Student: What chemical problem does this site pose? The target is a carboxypeptidase regulatory-like domain-containing protein from Planctomycetia.

Tutor: Its strands and loops mix hydrophobic and aromatic side chains with arginines and glutamates, so a binder must cover greasy patches while accommodating both charges. Every structure and outcome here is computed, not measured.

Student: These are the sequences.

Target: MQKINPLLCTALILALASIGCDGGTTYEVVAATGIVLLDNKPIEGVSVTLVPQRGIKGRGGYATSASDGTFTLQSEPEVEGVVPGNYMVLFRKYAMPDGSSVPPGTSAADANLINQLPEIYSHPEKSPIYATIPPTEPGGLSFELSSRPKPGRR

Starting minibinder, 92 residues: GDTPAERRLRAVKATLRADYYPGSPAASVEEKVELLEELVRYYEENPAEPEDKREMGRIALGIARELLKVASPEQRRRLERLEPALRRYAAQ

The two are predicted to dock like this:
């Protein structure tokens, strides 16, 4: 074991550590994946944001749902996983004014984007969706959104 | 005891981070201006910490500069009012 070329392993480790240490404190993360459904159908291009509840360390997580509705949470651009704990979840899906998909890499500077999801799912105080990390279900997170959300709990 | 303002702030920070990093937009142009205003208001009213002020200042300044490329005259004025504070946070 000690005869393994330490230069290769050391260089890789140091490079990863240097890239990952921005802003000071780092926290242990766990992998978390899931799927977003709208009216029981997978939905692509949904921005998923995990907002830490009180006492949760780290800065939360984010993802974008793929064409099959699946997503993989990141806490940072090159860090897959989120600090364990409880989160409120926010969802947004923006489209171009003509209804077409937002091009990849579209930035905050794009005006006139229209949110395709009910506003309650992106409301910082009224969102009804919460998640525990790591997921308690064996298949990961499953977010079943409705285009017509009902008042209160269902 | 978590206050409504504290809960909103955590949502503000998480949304700004999600929008800043590659992926689908997490907010519209006007929503981002409002989020930046709320962030600055909180930090100015609570100068003692937060431990993440430098990181959030850098993210917020980056978003603000991108928004200036498409901001309306009114949004530009709002963003320009925020910039000195965002620069101070980012320099912490």
């Amino acid at each position: 074991m000690q005869k393994i070329n330490p230069l290769l392993c050391t260089a890789l480790i140091l490079a990863l550590a240097s890239i990952g240490c921005d802003g000071g404190t780092t926290y242990e993360v766990v992998a978390a994946t899931g799927i977003v459904l709208l009216d029981n159908k997978p939905i692509e291009g949904v921005s998923v944001t995990l907002v830490p509840q009180r006492g949760i360390k780290g800065r939360g997580g984010y993802a974008t749902s793929a064409s099959d509705g699946t997503f993989t949470l990141q806490s940072e651009p090159e860090v897959e996983g989120v600090v364990p704990g409880n989160y409120m979840v926010l969802f947004r899906k923006y489209a171009m004014p003509d209804g077409s998909s937002v091009p990849p890499g579209t930035s905050a500077a794009d005006a006139n984007l229209i949110n395709q999801l009910p506003e309650i799912y992106s409301h910082p105080e009224k969102s009804p969706i919460y998640a525990t990390i790591p997921p308690t279900e064996p298949g990961g997170l499953s977010f079943e959104l409705s285009s017509r959300p009902k008042p209160g709990r269902r | 005891g978590d206050t409504p303002a504290e809960r909103r702030l955590r949502a503000v920070k998480a949304t700004l981070r999600a929008d800043y990093y590659p992926g689908s937009p997490a907010a519209s142009v006007e929503e981002k201006v409002e989020l930046l205003e709320e962030l600055v208001r909180y930090y100015e009213e609570n100068p003692a910490e937060p431990e993440d002020k430098r990181e959030m200042g850098r993210i917020a300044l980056g978003i603000a500069r991108e928004l200036l490329k498409v901001a309306s005259p009114e949004q530009r004025r709002r963003l320009e009012r925020l910039e000195p504070a965002l620069r101070r946070y980012a320099a912490q």

Each design mutates the incumbent, the best binder so far. Characterise the effect of D52E on binding.

Tutor: Neutral: predicted binding is unaltered. Neither acid at this helix 3 position keeps a steady hold on the target, so the extra methylene has little to offer. The starting design remains the incumbent.

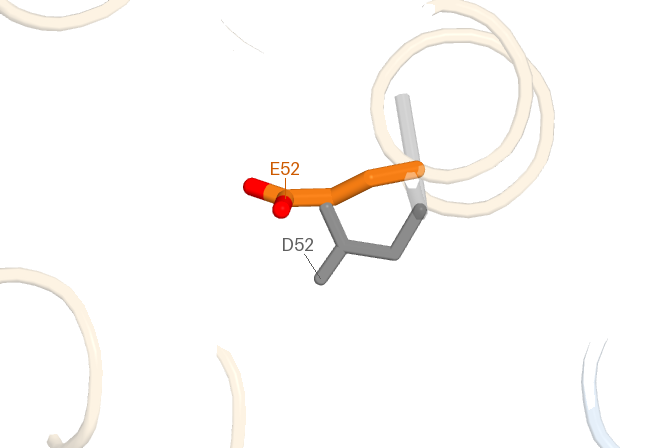
D52E, with no target residue near enough to draw; close-ups show old side chains gray, new ones orange and target residues blue. Dashes in these pictures mark polar contacts in a single prediction; the description keeps to bonds found in a majority of the models.

Student: After S28P, does the binder bind more or less avidly?

Tutor: More avidly, the model suggests. This loop serine packs against target Y94 and hydrogen-bonds to it through the backbone. Proline gives up that bond but lies against both Y94 and L113. Its nonpolar ring plausibly suits that patch and stiffens the loop. Nearby, binder P25 settles on target S47 and T64 as binder S24 lets go, and binder D19 pairs with target R92. This becomes the incumbent.

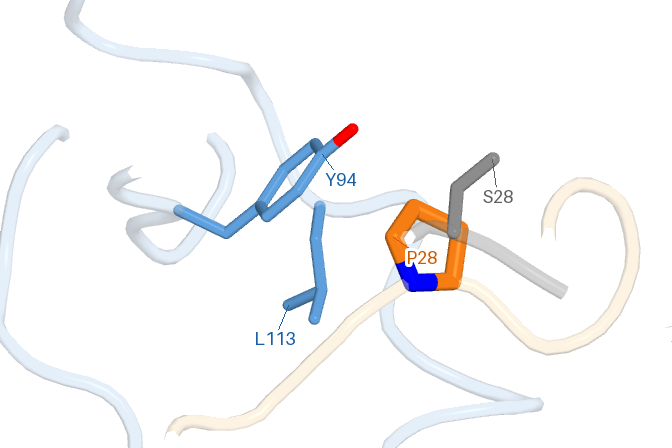
S28P beside target Y94 and L113.

Student: Would G1S/D19F/Y21A hurt how it sticks?

Tutor: No, it should help, actually. Position 1 only grazes target R54 either way. In helix 1, F19 trades the salt bridge with target R92 for packing, and an aromatic face can suit arginine's flat guanidinium. In the loop, A21 keeps the tyrosine's contact with target Y62 but not with P77. Binder E31 also gains packing on R92. No mutation can be credited alone, and all three join S28P in the new incumbent.

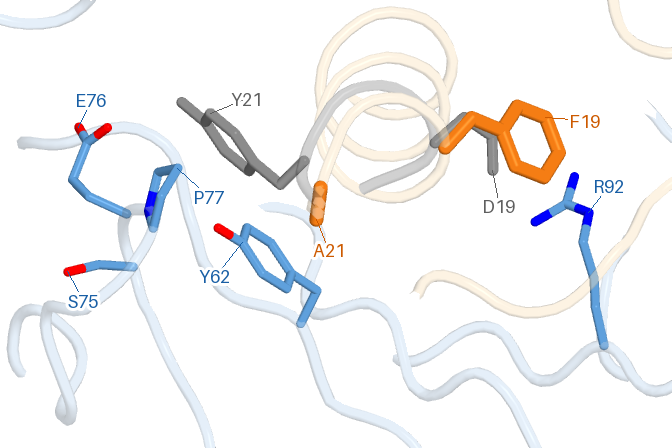
Y21A and D19F with target Y62, P77 and R92.

Student: How would you characterise A11D/R17A/E55R?

Tutor: Very unfavourable: predicted binding suffers badly, and the model cannot place the binder with confidence. In the incumbent, helix 1's A11 nestles against target V51 and P124, an awkward spot for a charge. Binder R17 pairs with target E76, and helix 3's E55 with target R59. The mutations remove both pairings and could set arginine against arginine, but their shares of the damage are unknown.

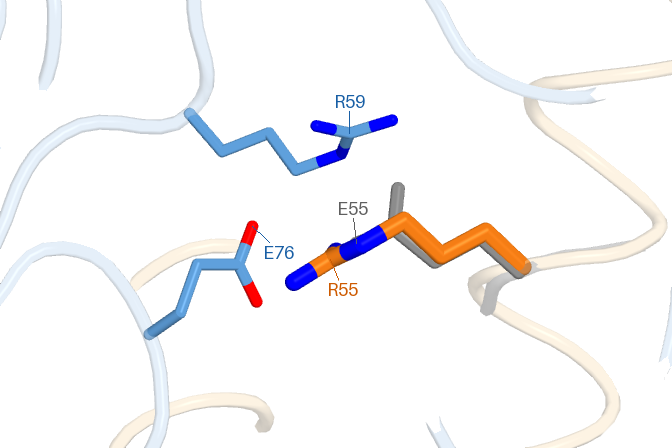
E55R near target R59 and E76, with the variant laid onto the earlier pose.

Student: Is binding more or less avid after A14S/A18L/R58K?

Tutor: Less avid, by prediction. In helix 1, S14 still meets target V51, though a hydroxyl suits valine less well. L18 keeps alanine's contact with target Y62 and adds S47, while position 58 stays clear of the target. Binder F19 and E31 lose their packing on target R92, and binder P25 leaves target T64, so the larger leucine may disturb the fit.

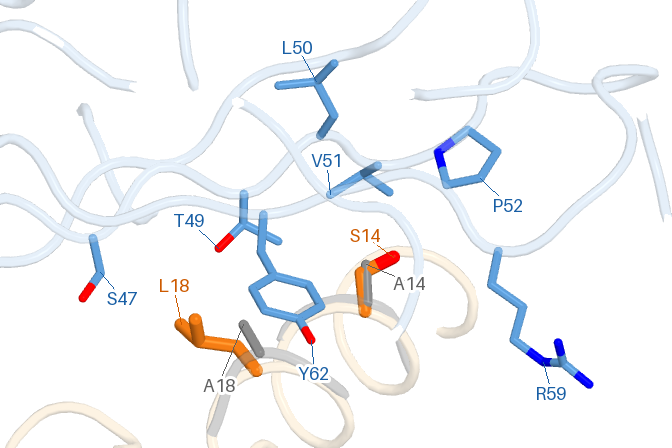
A14S and A18L with target S47, V51 and Y62.

Student: Would T15D hurt?

Tutor: Yes, it's predicted to. This helix 1 threonine just brushes target T49, L90 and R92. Aspartate forms a salt bridge with R92, but binder F19 loses its packing there. Perhaps the charge draws the arginine away from the ring, or is costly to bury beside L90. A new salt bridge need not be a net gain.

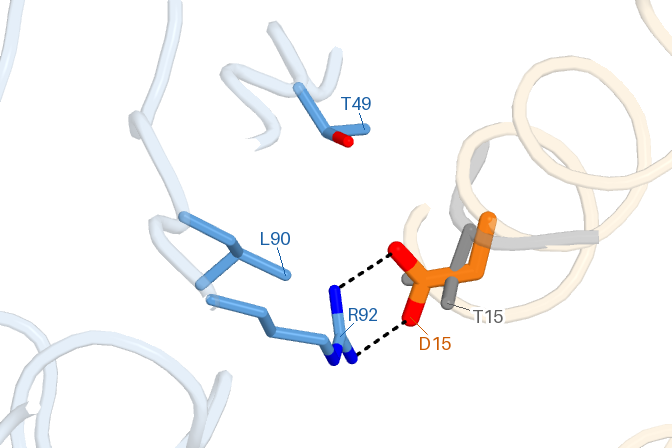
T15D among target T49, L90 and R92.

Student: Characterise V29W for me.

Tutor: Neutral: modelled binding is essentially unchanged. This helix 2 valine skims target A109 and D110, whereas tryptophan rests on A111. Leaning on a small loop residue probably buries too little to matter, and the incumbent stands.

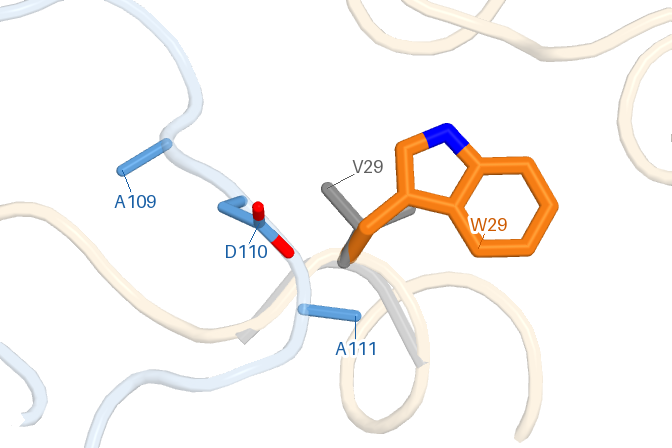
V29W by target A109, D110 and A111.

Student: Does D2E/Y20H/E55N make binding more or less avid?

Tutor: Apparently neither; predicted binding looks unchanged. Either acid at loop position 2 lies against target R54, and position 20 in helix 1 has no lasting contact. N55 replaces the salt bridge to target R59 with a hydrogen bond, keeps the packing, and no longer puts a negative charge near target E76. Those effects may cancel. The incumbent stays.

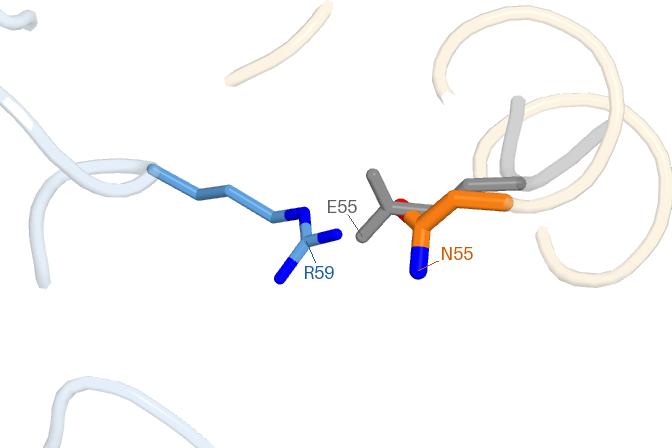
E55N next to target R59.

Student: Would A14Y/R17D/E66Y hurt?

Tutor: Yes, it's predicted to hurt severely. Y14 extends beyond target V51 to P52 and R59, and hydrogen-bonds to the backbone of target G58. D17 pairs with target R59, relieving a like-charge encounter but abandoning target E76. In helix 3, position 66 loses a faint touch on target A108. Meanwhile binder A11 leaves target V51, and binder R10 leaves target R54. The tyrosine may wedge helix 1 out of place, though no design tests it alone.

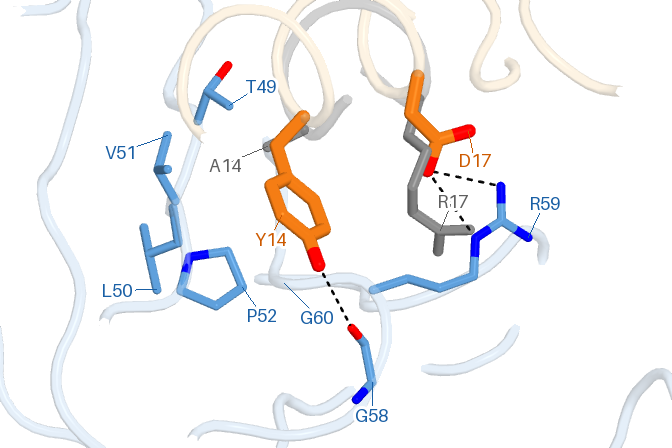
A14Y and R17D with target V51, P52, G58 and R59.

Student: What is the effect of A18Y/Y20R/K32E?

Tutor: Strongly unfavourable: computed binding drops a long way. Y18 keeps target Y62, reaches S47 and hydrogen-bonds to T64. R20 finds no steady partner, and helix 2's position 32 loses its light contact with target S107 and A108. Binder E31 stops packing on target R92. Bulk at 18 is again a suspect, but the charge changes could also be responsible.

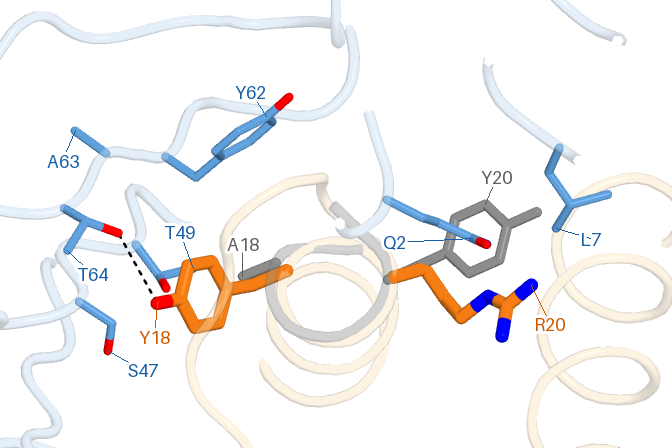
A18Y and Y20R with target S47, Y62 and T64.

Student: After P22L/P25K/E51G, is binding more or less avid?

Tutor: Less avid, the prediction says. In the loop, position 22 moves from target P77 to Y62, while position 25 leaves target S47 and T64 and merely grazes T106, A108 and L113. G51 drops a marginal contact with target G23 and T25. Losing both prolines probably loosens the loop, and glycine may weaken helix 3.

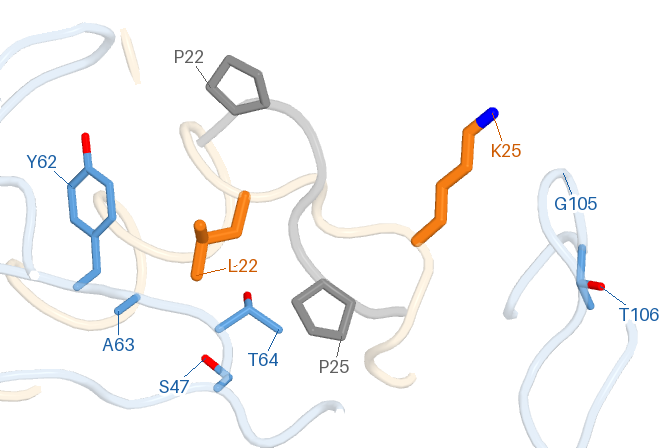
P25K and P22L with target S47, Y62, T64 and T106, the old binder laid onto the new pose.

Student: Would K32Y hurt?

Tutor: Yes, heavily, according to the prediction. Lysine only brushes target S107 and A108, while tyrosine has no steady contact and the binder shifts its pose. So slight a contact doesn't explain so large a loss, although the glutamate here also belongs to a design that fares badly.

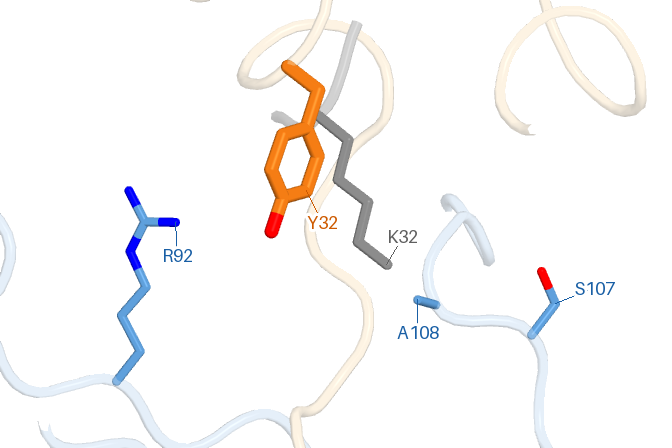
K32Y with target R92, S107 and A108.

Student: Characterise the effect of E66D.

Tutor: Neutral: binding is expected to hold. The shorter acid keeps the charge and gives up only a glancing contact with target A108, which appears dispensable. The incumbent is unchanged.

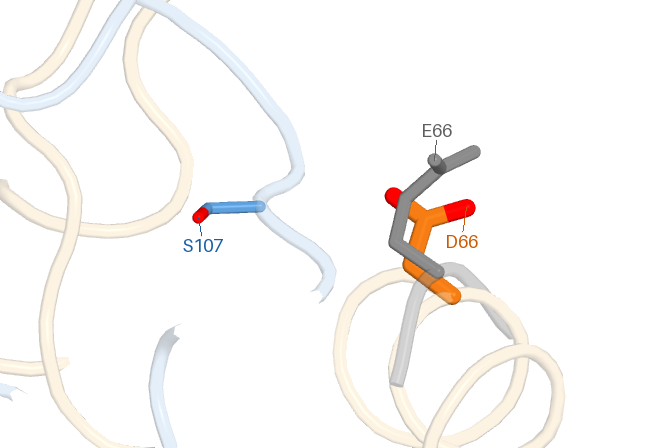
E66D near target S107.

Student: More or less avid after T15S/D52E/L67A?

Tutor: Neither, as modelled. S15 hydrogen-bonds to target R92 and, unlike aspartate, leaves binder F19 packed there, so a small neutral group seems acceptable. E52 again has no steady partner, and A67 in helix 3 loses only leucine's slight touch on target A108. None is carried forward.

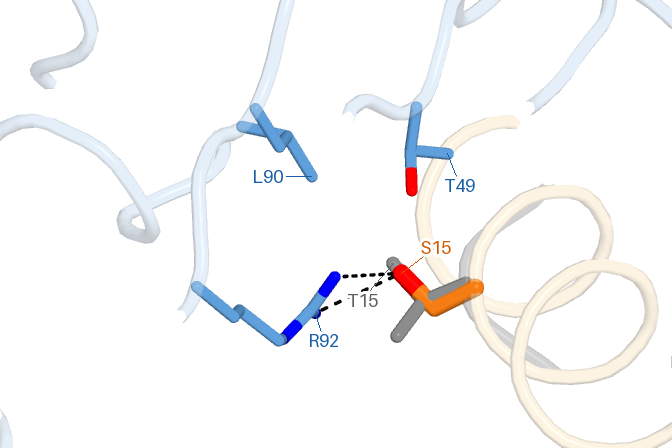
T15S among target T49, L90 and R92.

Student: Would R17D/A18I/E55Y hurt?

Tutor: Yes, a large loss is predicted. D17 again swaps target E76 for R59 as its salt-bridge partner, and Y55 packs on R59 without pairing with it. I18 adds target T49 to Y62, but binder F19 leaves target R92 and binder P25 leaves target T64, as with leucine at 18. That echo hints at crowding, though losing R17 may matter too.

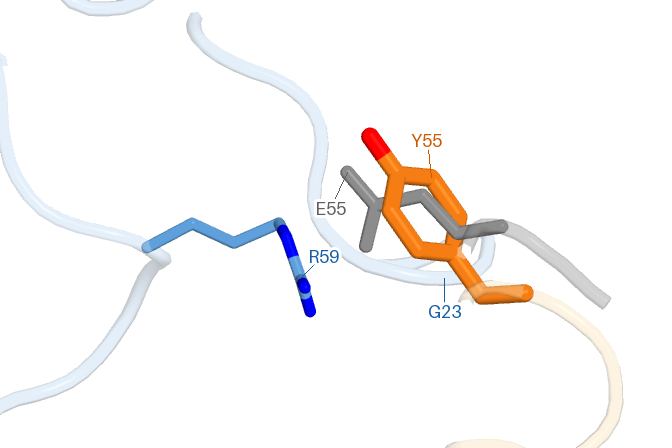
E55Y with target G23 and R59.

Student: How does A26G/P28F/R54K affect binding?

Tutor: Very unfavourably: modelled binding falls sharply. In the loop, G26 gives up alanine's packing on target V102 and just skims G105 and T106. F28 still meets target Y94 and L113, and binder position 54 stays out of contact. Binder P25 comes off target S47 and T64, and binder F19 off target R92. Gaining a glycine while losing a proline probably slackens the loop, which a greasy ring cannot remedy.

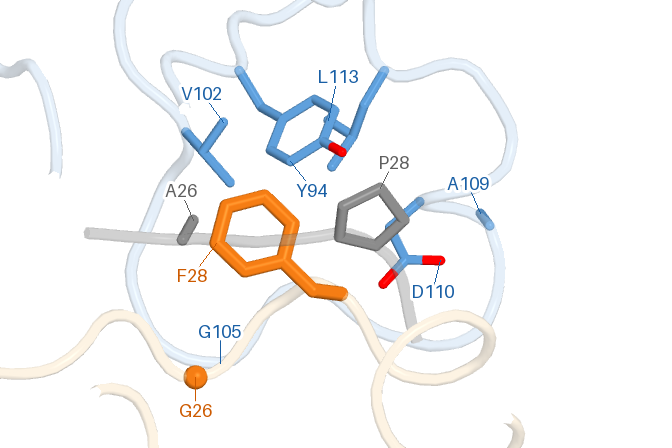
P28F and A26G with target Y94, V102, G105 and L113.

Student: After L67I, is binding more or less avid?

Tutor: Apparently neither; the prediction hardly moves. Leucine is only just in reach of target A108, and isoleucine makes no steady contact. As with alanine here, little seems at stake, so the incumbent stays.

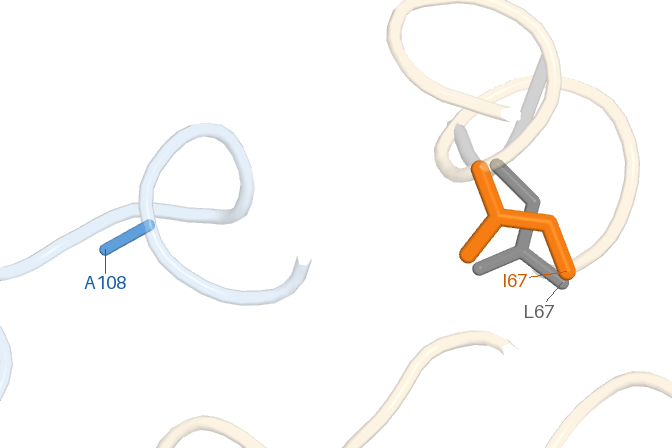
L67I near target A108.

Student: Which design is best overall?

Tutor: The one carrying G1S/D19F/Y21A/S28P. It is predicted to bind far better than the start, with a confidently modelled interface.

Its sequence: SDTPAERRLRAVKATLRAFYAPGSPAAPVEEKVELLEELVRYYEENPAEPEDKREMGRIALGIARELLKVASPEQRRRLERLEPALRRYAAQ

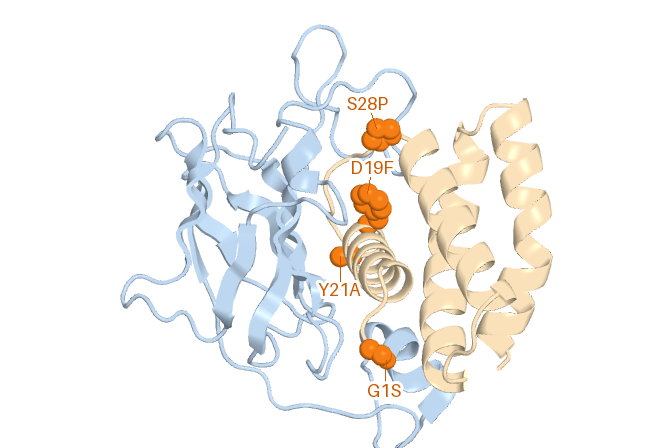
The final complex, target pale blue and binder pale orange, with side chains that differ from the start as orange spheres.

Student: So what does this target want from a binder?

Tutor: The predictions favor a close-fitting helix 1 followed by a firm loop. That means small side chains at binder positions 11, 14 and 18 against target V51, P124 and Y62, with binder R10 hydrogen-bonded to the backbone of target P52. In the loop, the best-supported choice is proline at 28, on target Y94 and L113. Binder A21, P22, P25 and A26 cover target Y62, P77, S47, T64 and V102.

Around target R92, they favor binder F19 for packing, binder E31 for a salt bridge and a small neutral residue at 15. Binder R17 pairs with target E76, while glutamate or asparagine at 55 serves target R59. Lysine is worth keeping at 32, though the reason is unclear.

They disfavor aspartate at 15 and tyrosine at 32, each tested alone. On the weaker evidence of combined mutations, they also disfavor charge at 11, bulk at 14 or 18, losing R17 and loosening the loop. The substitutions at 29, 52 and 67, and aspartate at 66, make little predicted difference.